# Side-chain choices in an Fv against a UPF0033 domain protein

The starting design is an antibody Fv modelled against a helix and nearby loops of a UPF0033 domain-containing protein from Streptomycetaceae. All structures and binding effects described here are computed, not measured.

Target: MTAPNSVTPDLTVDGTGLLCVQLLLRLRAQIADLPAGAVVHIHTTDPAAPLDLPAWCHLTGHEYLGPVPSPAPDREVYALRLTSAPVRTRPGRPWHPDPTPTPTPAPTTTPPTPTPTEDAN

Starting design: VH: EVQLVQSGAEVKKPGSSVKVSCKASGGTDSSYSLSWVRQAPGQGLEWMGVIMPYFKSQNYAQKFQGRVTITADESTSTAYMELSSLRSEDTAVYYCARLPQGTLGSLAFHYWGQGTLVTVSS VL: NFMLTQPHSVSESPGKTVTISCTRSSGDIGDSNVQWYQQRPGSAPTTVIYDDSNRPSGVPDRFSGSIDSSSNSASLTISGLKTEDEADYYCQSYDYSVKSRVFGGGTKLTVL

Modelled complex:
Amino acid sequence: MTAPNSVTPDLTVDGTGLLCVQLLLRLRAQIADLPAGAVVHIHTTDPAAPLDLPAWCHLTGHEYLGPVPSPAPDREVYALRLTSAPVRTRPGRPWHPDPTPTPTPAPTTTPPTPTPTEDAN
Amino acid sequence: EVQLVQSGAEVKKPGSSVKVSCKASGGTDSSYSLSWVRQAPGQGLEWMGVIMPYFKSQNYAQKFQGRVTITADESTSTAYMELSSLRSEDTAVYYCARLPQGTLGSLAFHYWGQGTLVTVSS
Amino acid sequence: NFMLTQPHSVSESPGKTVTISCTRSSGDIGDSNVQWYQQRPGSAPTTVIYDDSNRPSGVPDRFSGSIDSSSNSASLTISGLKTEDEADYYCQSYDYSVKSRVFGGGTKLTVL
Repeated sequence: MTAPNSVTPDLTVDGTGLLCVQLLLRLRAQIADLPAGAVVHIHTTDPAAPLDLPAWCHLTGHEYLGPVPSPAPDREVYALRLTSAPVRTRPGRPWHPDPTPTPTPAPTTTPPTPTPTEDAN
Repeated sequence: EVQLVQSGAEVKKPGSSVKVSCKASGGTDSSYSLSWVRQAPGQGLEWMGVIMPYFKSQNYAQKFQGRVTITADESTSTAYMELSSLRSEDTAVYYCARLPQGTLGSLAFHYWGQGTLVTVSS
Repeated sequence: NFMLTQPHSVSESPGKTVTISCTRSSGDIGDSNVQWYQQRPGSAPTTVIYDDSNRPSGVPDRFSGSIDSSSNSASLTISGLKTEDEADYYCQSYDYSVKSRVFGGGTKLTVL
């Protein structure tokens, strides 16, 4: 088991001074070309970031790696790892998934399995 | 700032290949992505593909899959675009372009090479 | 895959205002940020608007960008037109489904 690669980022996103919505929009744009497995460090001054980043990762499927040491006292730094098939969000609405699904498994229309409830009188 | 200098104009025959170079100078050594964009005479801009050298990762526009190869030599800060099986419709100016560094939007090309005219004629 | 459609040409007099549209064919224009490039003859393009409405340093504030969700389009507006604004203008967006950049067909702006 390798330790999380949270110390060595593949990309650093400077979101200092941004509120969380604007931070997430910048993050989405800056990671657009990056491959799955890339480690991203997000610099932020928004105190909501430790709640919002894990929630956004849960929504999109990216892996939240947690806080990492900050190079300066005026900011916090958080890490995530990109997934191969993230659920997309809309520009300006980072909490709203794109309604055009990436290939999700088609719902298997298994015939309804009747659970027989034994009727005895 | 970063400057992108491309190789000189080329004249090619149909069916051959061309390899255009793009050397970065005057800036940071690592780019997050470098794209190739072409423009046929009197026509619009057309994105061909991108390389992210750190990740050894490329992605190509569907139209060019199988004909384009984008590579980079990090020791010389030079990227290359090779287009094979050339046809007269491939006559165009070929540009390399990079995203800005820092706080500018990552999807906008801020740095462009001067362009390389490739002419495909018999 | 989507296309971005621009008018082929627009013209207007110096001092006036012009708007160049960029309409997305499928999906929502707001799904990705829109960039605008200016290209003068014989030159590489330069960015005049990024992320829908932001200007890079050195671009005059008479250049502005906007998004209209109801028409599914982006617009570049140039006020106080000057003869040096005569150029080709391209919008550009990103298609996340195929990780590809999409350019509009371009608009030739003539300043009469």

HC and LC mark the heavy and light chains, each numbered sequentially, and unlabelled residues belong to the target. LC Y94, LC Y96 and HC L107 lie against the helix around R28, A29 and A32. Just beyond it, D33 forms a salt bridge with LC R101, while HC M52 and HC F55 cover the loop through P35. HC Y54 hydrogen bonds to D10.

## Around the helix and target D33

The first variant combines LC D31Y and LC Y94R. The aspartate makes a backbone hydrogen bond to R28 and rests against P91, while the tyrosine contacts A32 and hydrogen bonds to its backbone and to D33. The pair is predicted to bind more weakly. No reliable pose emerges, so lost tyrosine contacts are only a possible cause, and either replacement could be responsible.

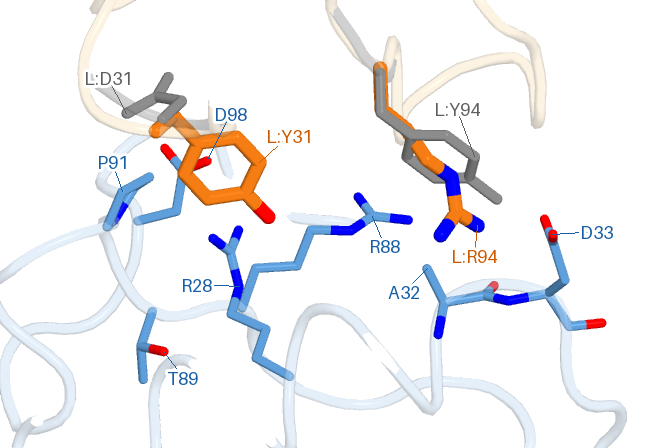
LC D31Y and LC Y94R overlaid on the earlier pose near R28, A32, D33 and P91, with old side chains gray, new ones orange and target residues blue. The close-ups each come from a single predicted structure, whose polar contacts are dashed; a bond that most other predictions lack is treated as absent in the text.

Next come HC L107R, replacing a leucine that sits against A29, and LC G30L, replacing a glycine that grazes P91. Predicted binding is weaker, and the placement is uncertain. Arginine may be unwelcome beside a helix that already carries R26 and R28, but its effect cannot be separated from that of losing a flexible glycine.

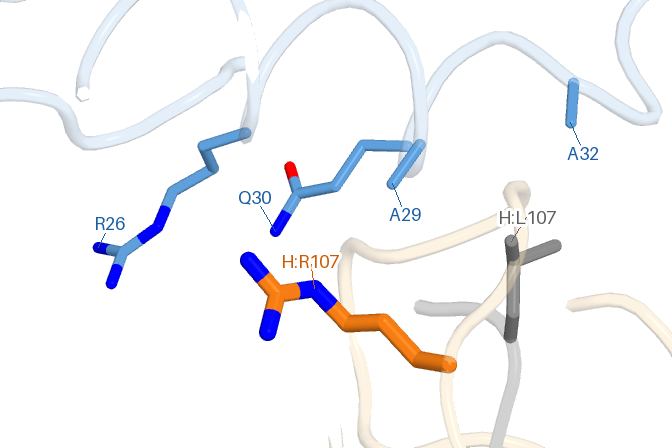
HC L107R overlaid on the earlier pose, with R26, A29, Q30 and A32.

LC Y94W alone changes the tyrosine that engages A32 and D33. This variant is predicted to bind more weakly, with no dependable pose. Tryptophan is larger and lacks the hydroxyl, which suggests that being aromatic is not enough here.

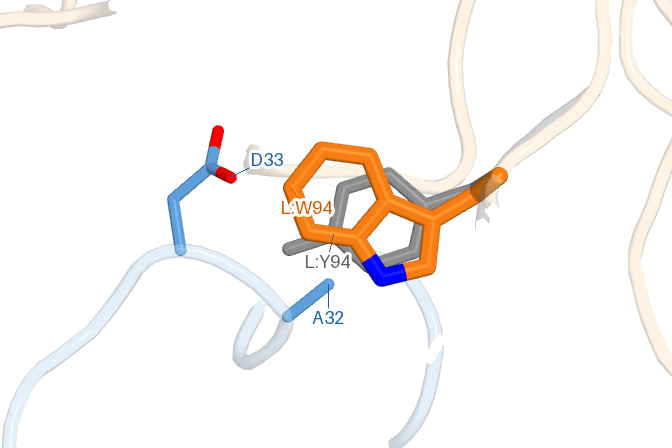
LC Y94W overlaid on the earlier pose beside A32 and D33.

In CDR-H3, HC L104P replaces a leucine that only brushes Q30. The prediction is weaker binding, and the complex cannot be placed with confidence. So slight a contact does not explain the result, though proline may restrict the loop's shape.

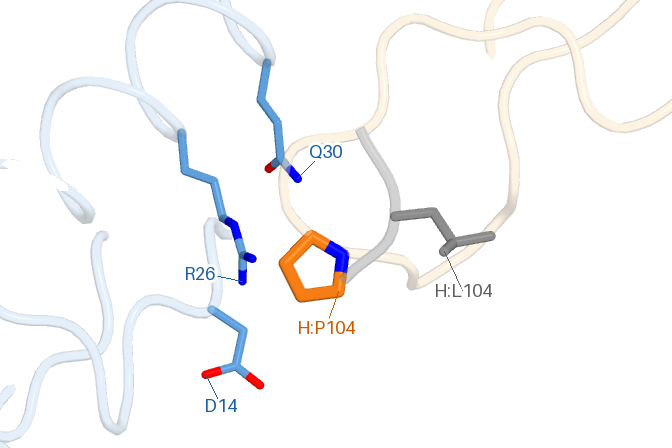
HC L104P overlaid on the earlier pose, with D14, R26 and Q30.

HC S33F is paired with LC N33D. The serine hydrogen bonds to target D33, and the asparagine just reaches A29. This variant is predicted to bind more weakly, so the starting design remains the current lead. Without a trustworthy pose, the cause is open: phenylalanine cannot keep the side-chain hydrogen bond, and the new aspartate may put an unpaired charge near the helix.

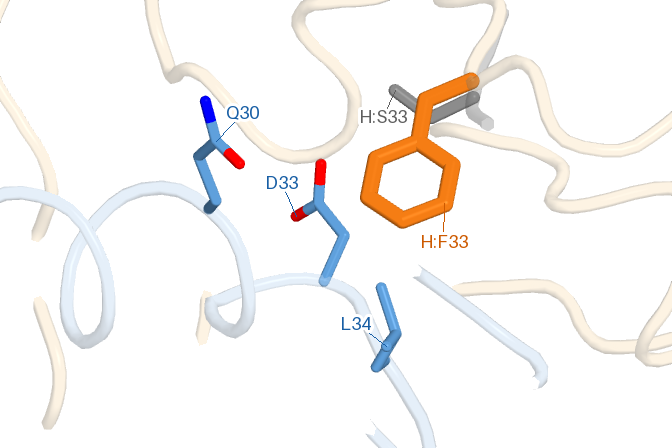
HC S33F overlaid on the earlier pose near target Q30, D33 and L34.

## The D10 edge and the helix face

The next replacements are HC S31K, at a serine with no consistent target contact, and LC S97G, at one that skims R88. Together they are predicted to bind more tightly, and both enter the current lead. The pose shifts, with the lysine hydrogen bonding to the P9 backbone and lying against D10. The glycine makes only glancing contacts with R88, T102 and P103. Lysine's longer reach is a plausible contributor, although neither change is tested alone.

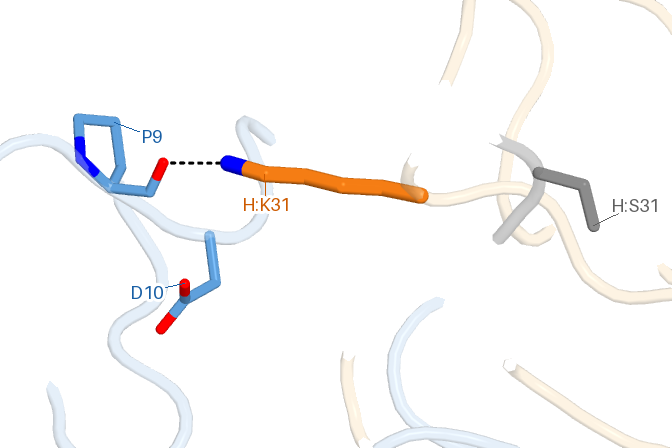
HC S31K beside P9 and D10, with the old binder overlaid on the new pose.

LC N33F replaces an asparagine that has no steady partner in the current lead. Tighter binding is predicted, and the replacement is carried forward. The Fv repositions and the ring settles against A29, whose small nonpolar side chain probably suits phenylalanine better than a short polar or charged residue.

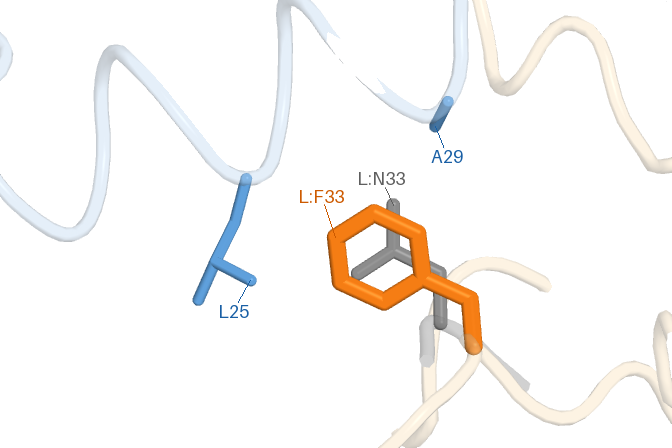
LC N33F with L25 and A29.

## CDR-L3 at the end of the helix

LC Y94V replaces the tyrosine that, in this lead, rests against A32. The variant is predicted to bind far more weakly and yields no convincing pose. Valine is probably too short to fill the space. Taken with the tryptophan and arginine variants, this suggests a need for tyrosine's particular size and shape.

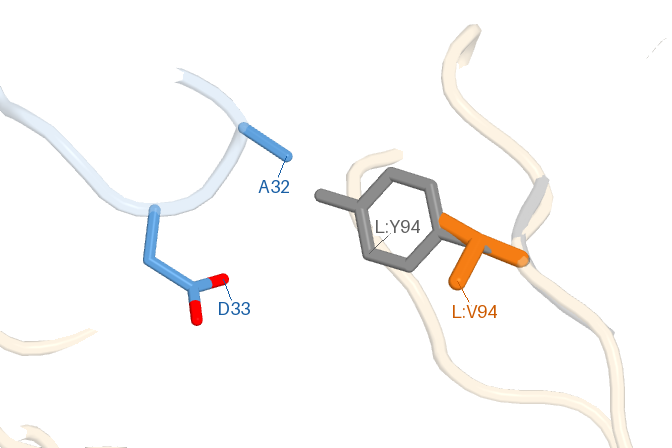
LC Y94V overlaid on the earlier pose near A32 and D33.

LC R101H changes the arginine that forms the salt bridge with D33. Predicted binding is much weaker, and the new contacts are uncertain. Histidine is shorter and mostly uncharged at neutral pH, so it likely cannot sustain the pairing.

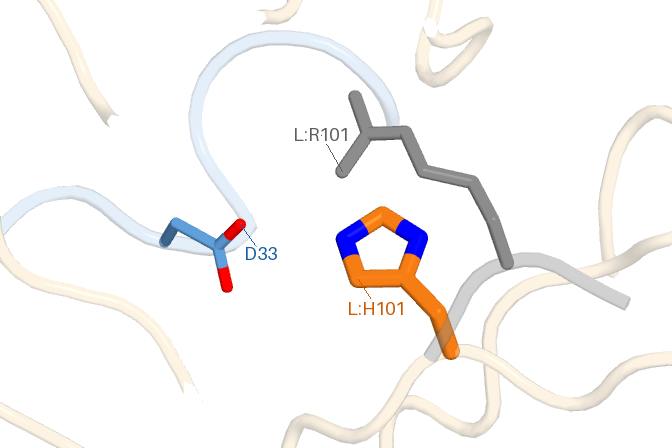
LC R101H with target D33.

LC R101N puts a neutral amide in place of the same partner of D33. It too is predicted to bind far more weakly, without a reliable pose. Both substitutes can donate hydrogen bonds, so the position appears to need arginine's charge, its reach or both. The current lead is unchanged.

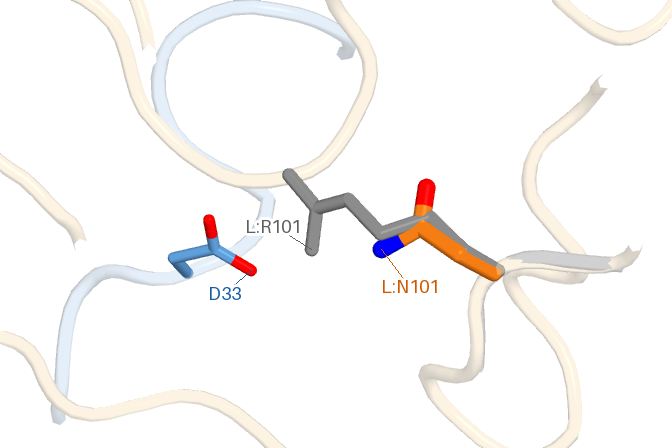
LC R101N overlaid on the earlier pose beside target D33.

## CDR-H3 and the interface rim

HC S106G comes with LC S26D. The HC serine lies against Q30 and hydrogen bonds to the backbone of A29 and Q30. The LC serine touches and hydrogen bonds to N121, the target's last residue. The combination is predicted to bind more tightly and becomes the current lead.

In the shifted pose, the glycine only grazes A29, Q30 and D33, the new aspartate keeps a hydrogen bond to N121, and HC K31 no longer rests on D10. These contacts do not explain the gain, though glycine might let CDR-H3 adopt a less strained shape.

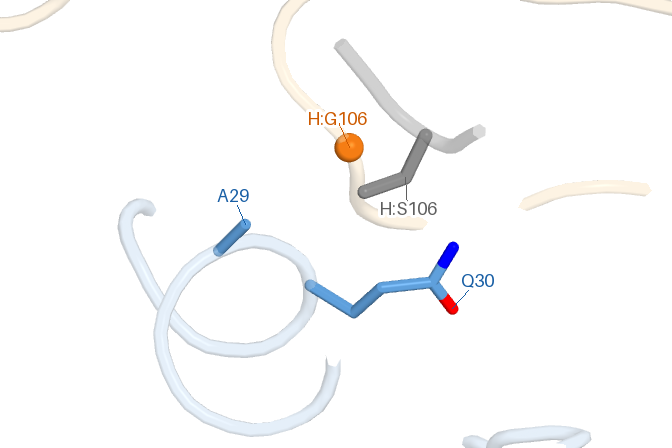
HC S106G with A29 and Q30.

HC K31N replaces the lysine bonded to the P9 backbone, while LC D51E lengthens an aspartate with no regular target contact. This variant is predicted to bind more tightly, and both replacements are kept. The asparagine hydrogen bonds to the D10 backbone, and the glutamate forms a salt bridge with R26, plausibly because its extra methylene brings the charge within reach.

The pose also moves. HC Y54 gains packing and a hydrogen bond with D10, and HC L104 meets L34, while HC L107 leaves A29 and LC Y96 loses a hydrogen bond to the A29 backbone. The benefit cannot be assigned to either replacement alone.

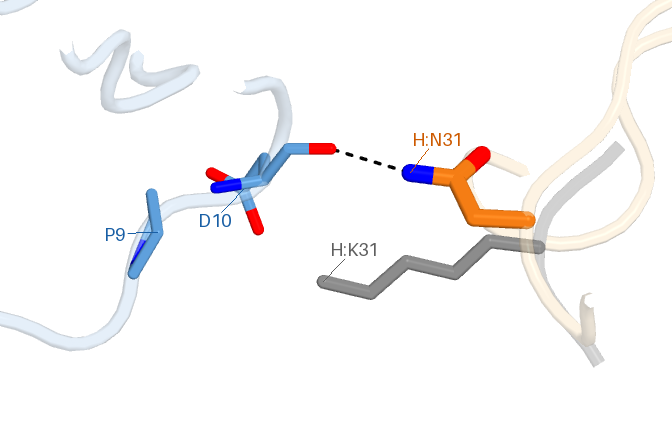
HC K31N with P9 and D10.

## The light chain around target R28

LC Y96V replaces a tyrosine that spans R28, A29 and A32. Binding is predicted to be much weaker. The pose shifts, leaving valine with just a faint contact to R88. A broad ring can cover neighboring helical turns, which a short branched side chain probably cannot.

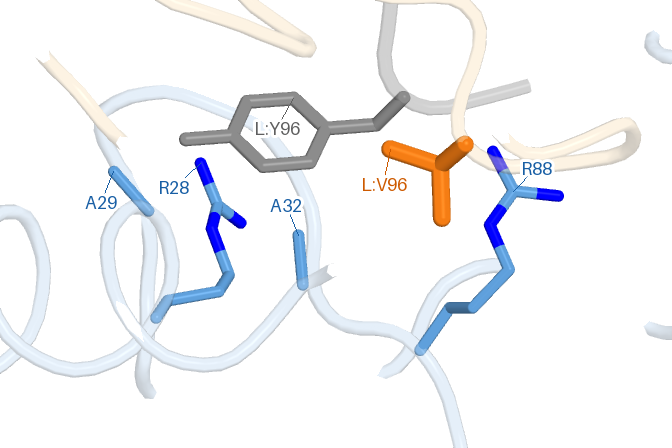
LC Y96V with R28, A29, A32 and R88.

LC D31V changes the aspartate that lies against P91 and makes a backbone hydrogen bond to R28. The variant is predicted to bind about as tightly as the current lead, which keeps its aspartate. Valine retains both contacts, suggesting that neither depends on the carboxylate.

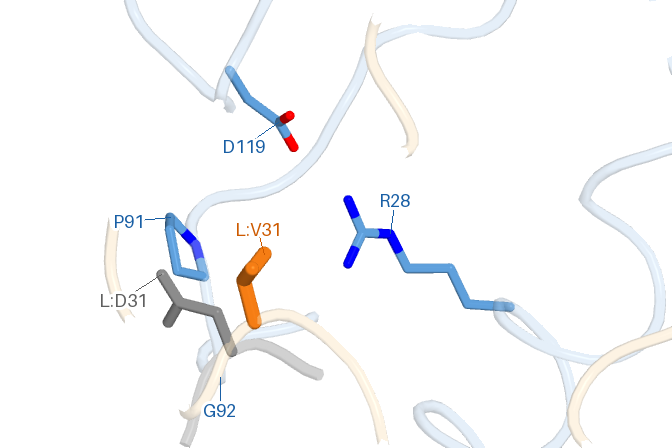
LC D31V with R28, P91, G92 and D119.

## The interface as a whole

The best design carries HC S31N and S106G, plus LC S26D, N33F, D51E and S97G. It is predicted to bind far more tightly than the start, with a confidently modelled interface.

Best design: VH: EVQLVQSGAEVKKPGSSVKVSCKASGGTDSNYSLSWVRQAPGQGLEWMGVIMPYFKSQNYAQKFQGRVTITADESTSTAYMELSSLRSEDTAVYYCARLPQGTLGGLAFHYWGQGTLVTVSS VL: NFMLTQPHSVSESPGKTVTISCTRSDGDIGDSFVQWYQQRPGSAPTTVIYEDSNRPSGVPDRFSGSIDSSSNSASLTISGLKTEDEADYYCQSYDYGVKSRVFGGGTKLTVL

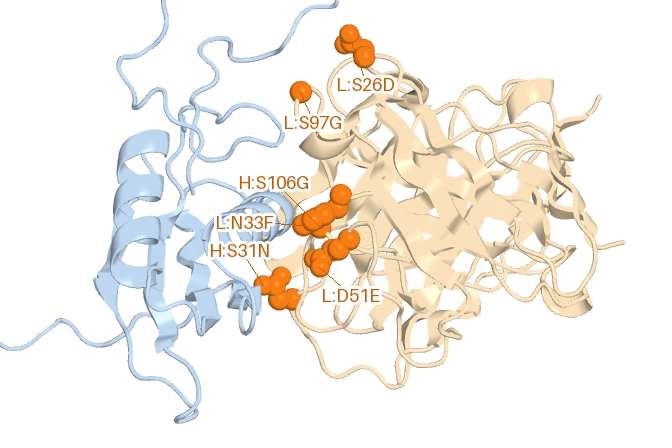
The whole final complex, with the target pale blue, the binder pale orange and side chains that differ from the start as orange spheres.

The predictions favor aromatic coverage of the target helix: tyrosine at LC 94 against A32 and D33, tyrosine at LC 96 across R28, A29 and A32, and phenylalanine at LC 33 against L25, R26 and A29. Complementary charges flank these rings, with LC R101 meeting D33 and LC E51 meeting R26, though only the arginine is tested in isolation.

On the heavy-chain side, the model places hydrophobic HC M52, HC F55 and HC L104 around L34, and hydrogen-bonding HC N31 and HC Y54 at D10. LC 31 accepts either aspartate or valine.

The changes to avoid, by these predictions, are shrinking LC Y94 or LC Y96, enlarging LC Y94 to tryptophan, putting proline at HC 104, and trading LC R101 for a shorter, neutral side chain.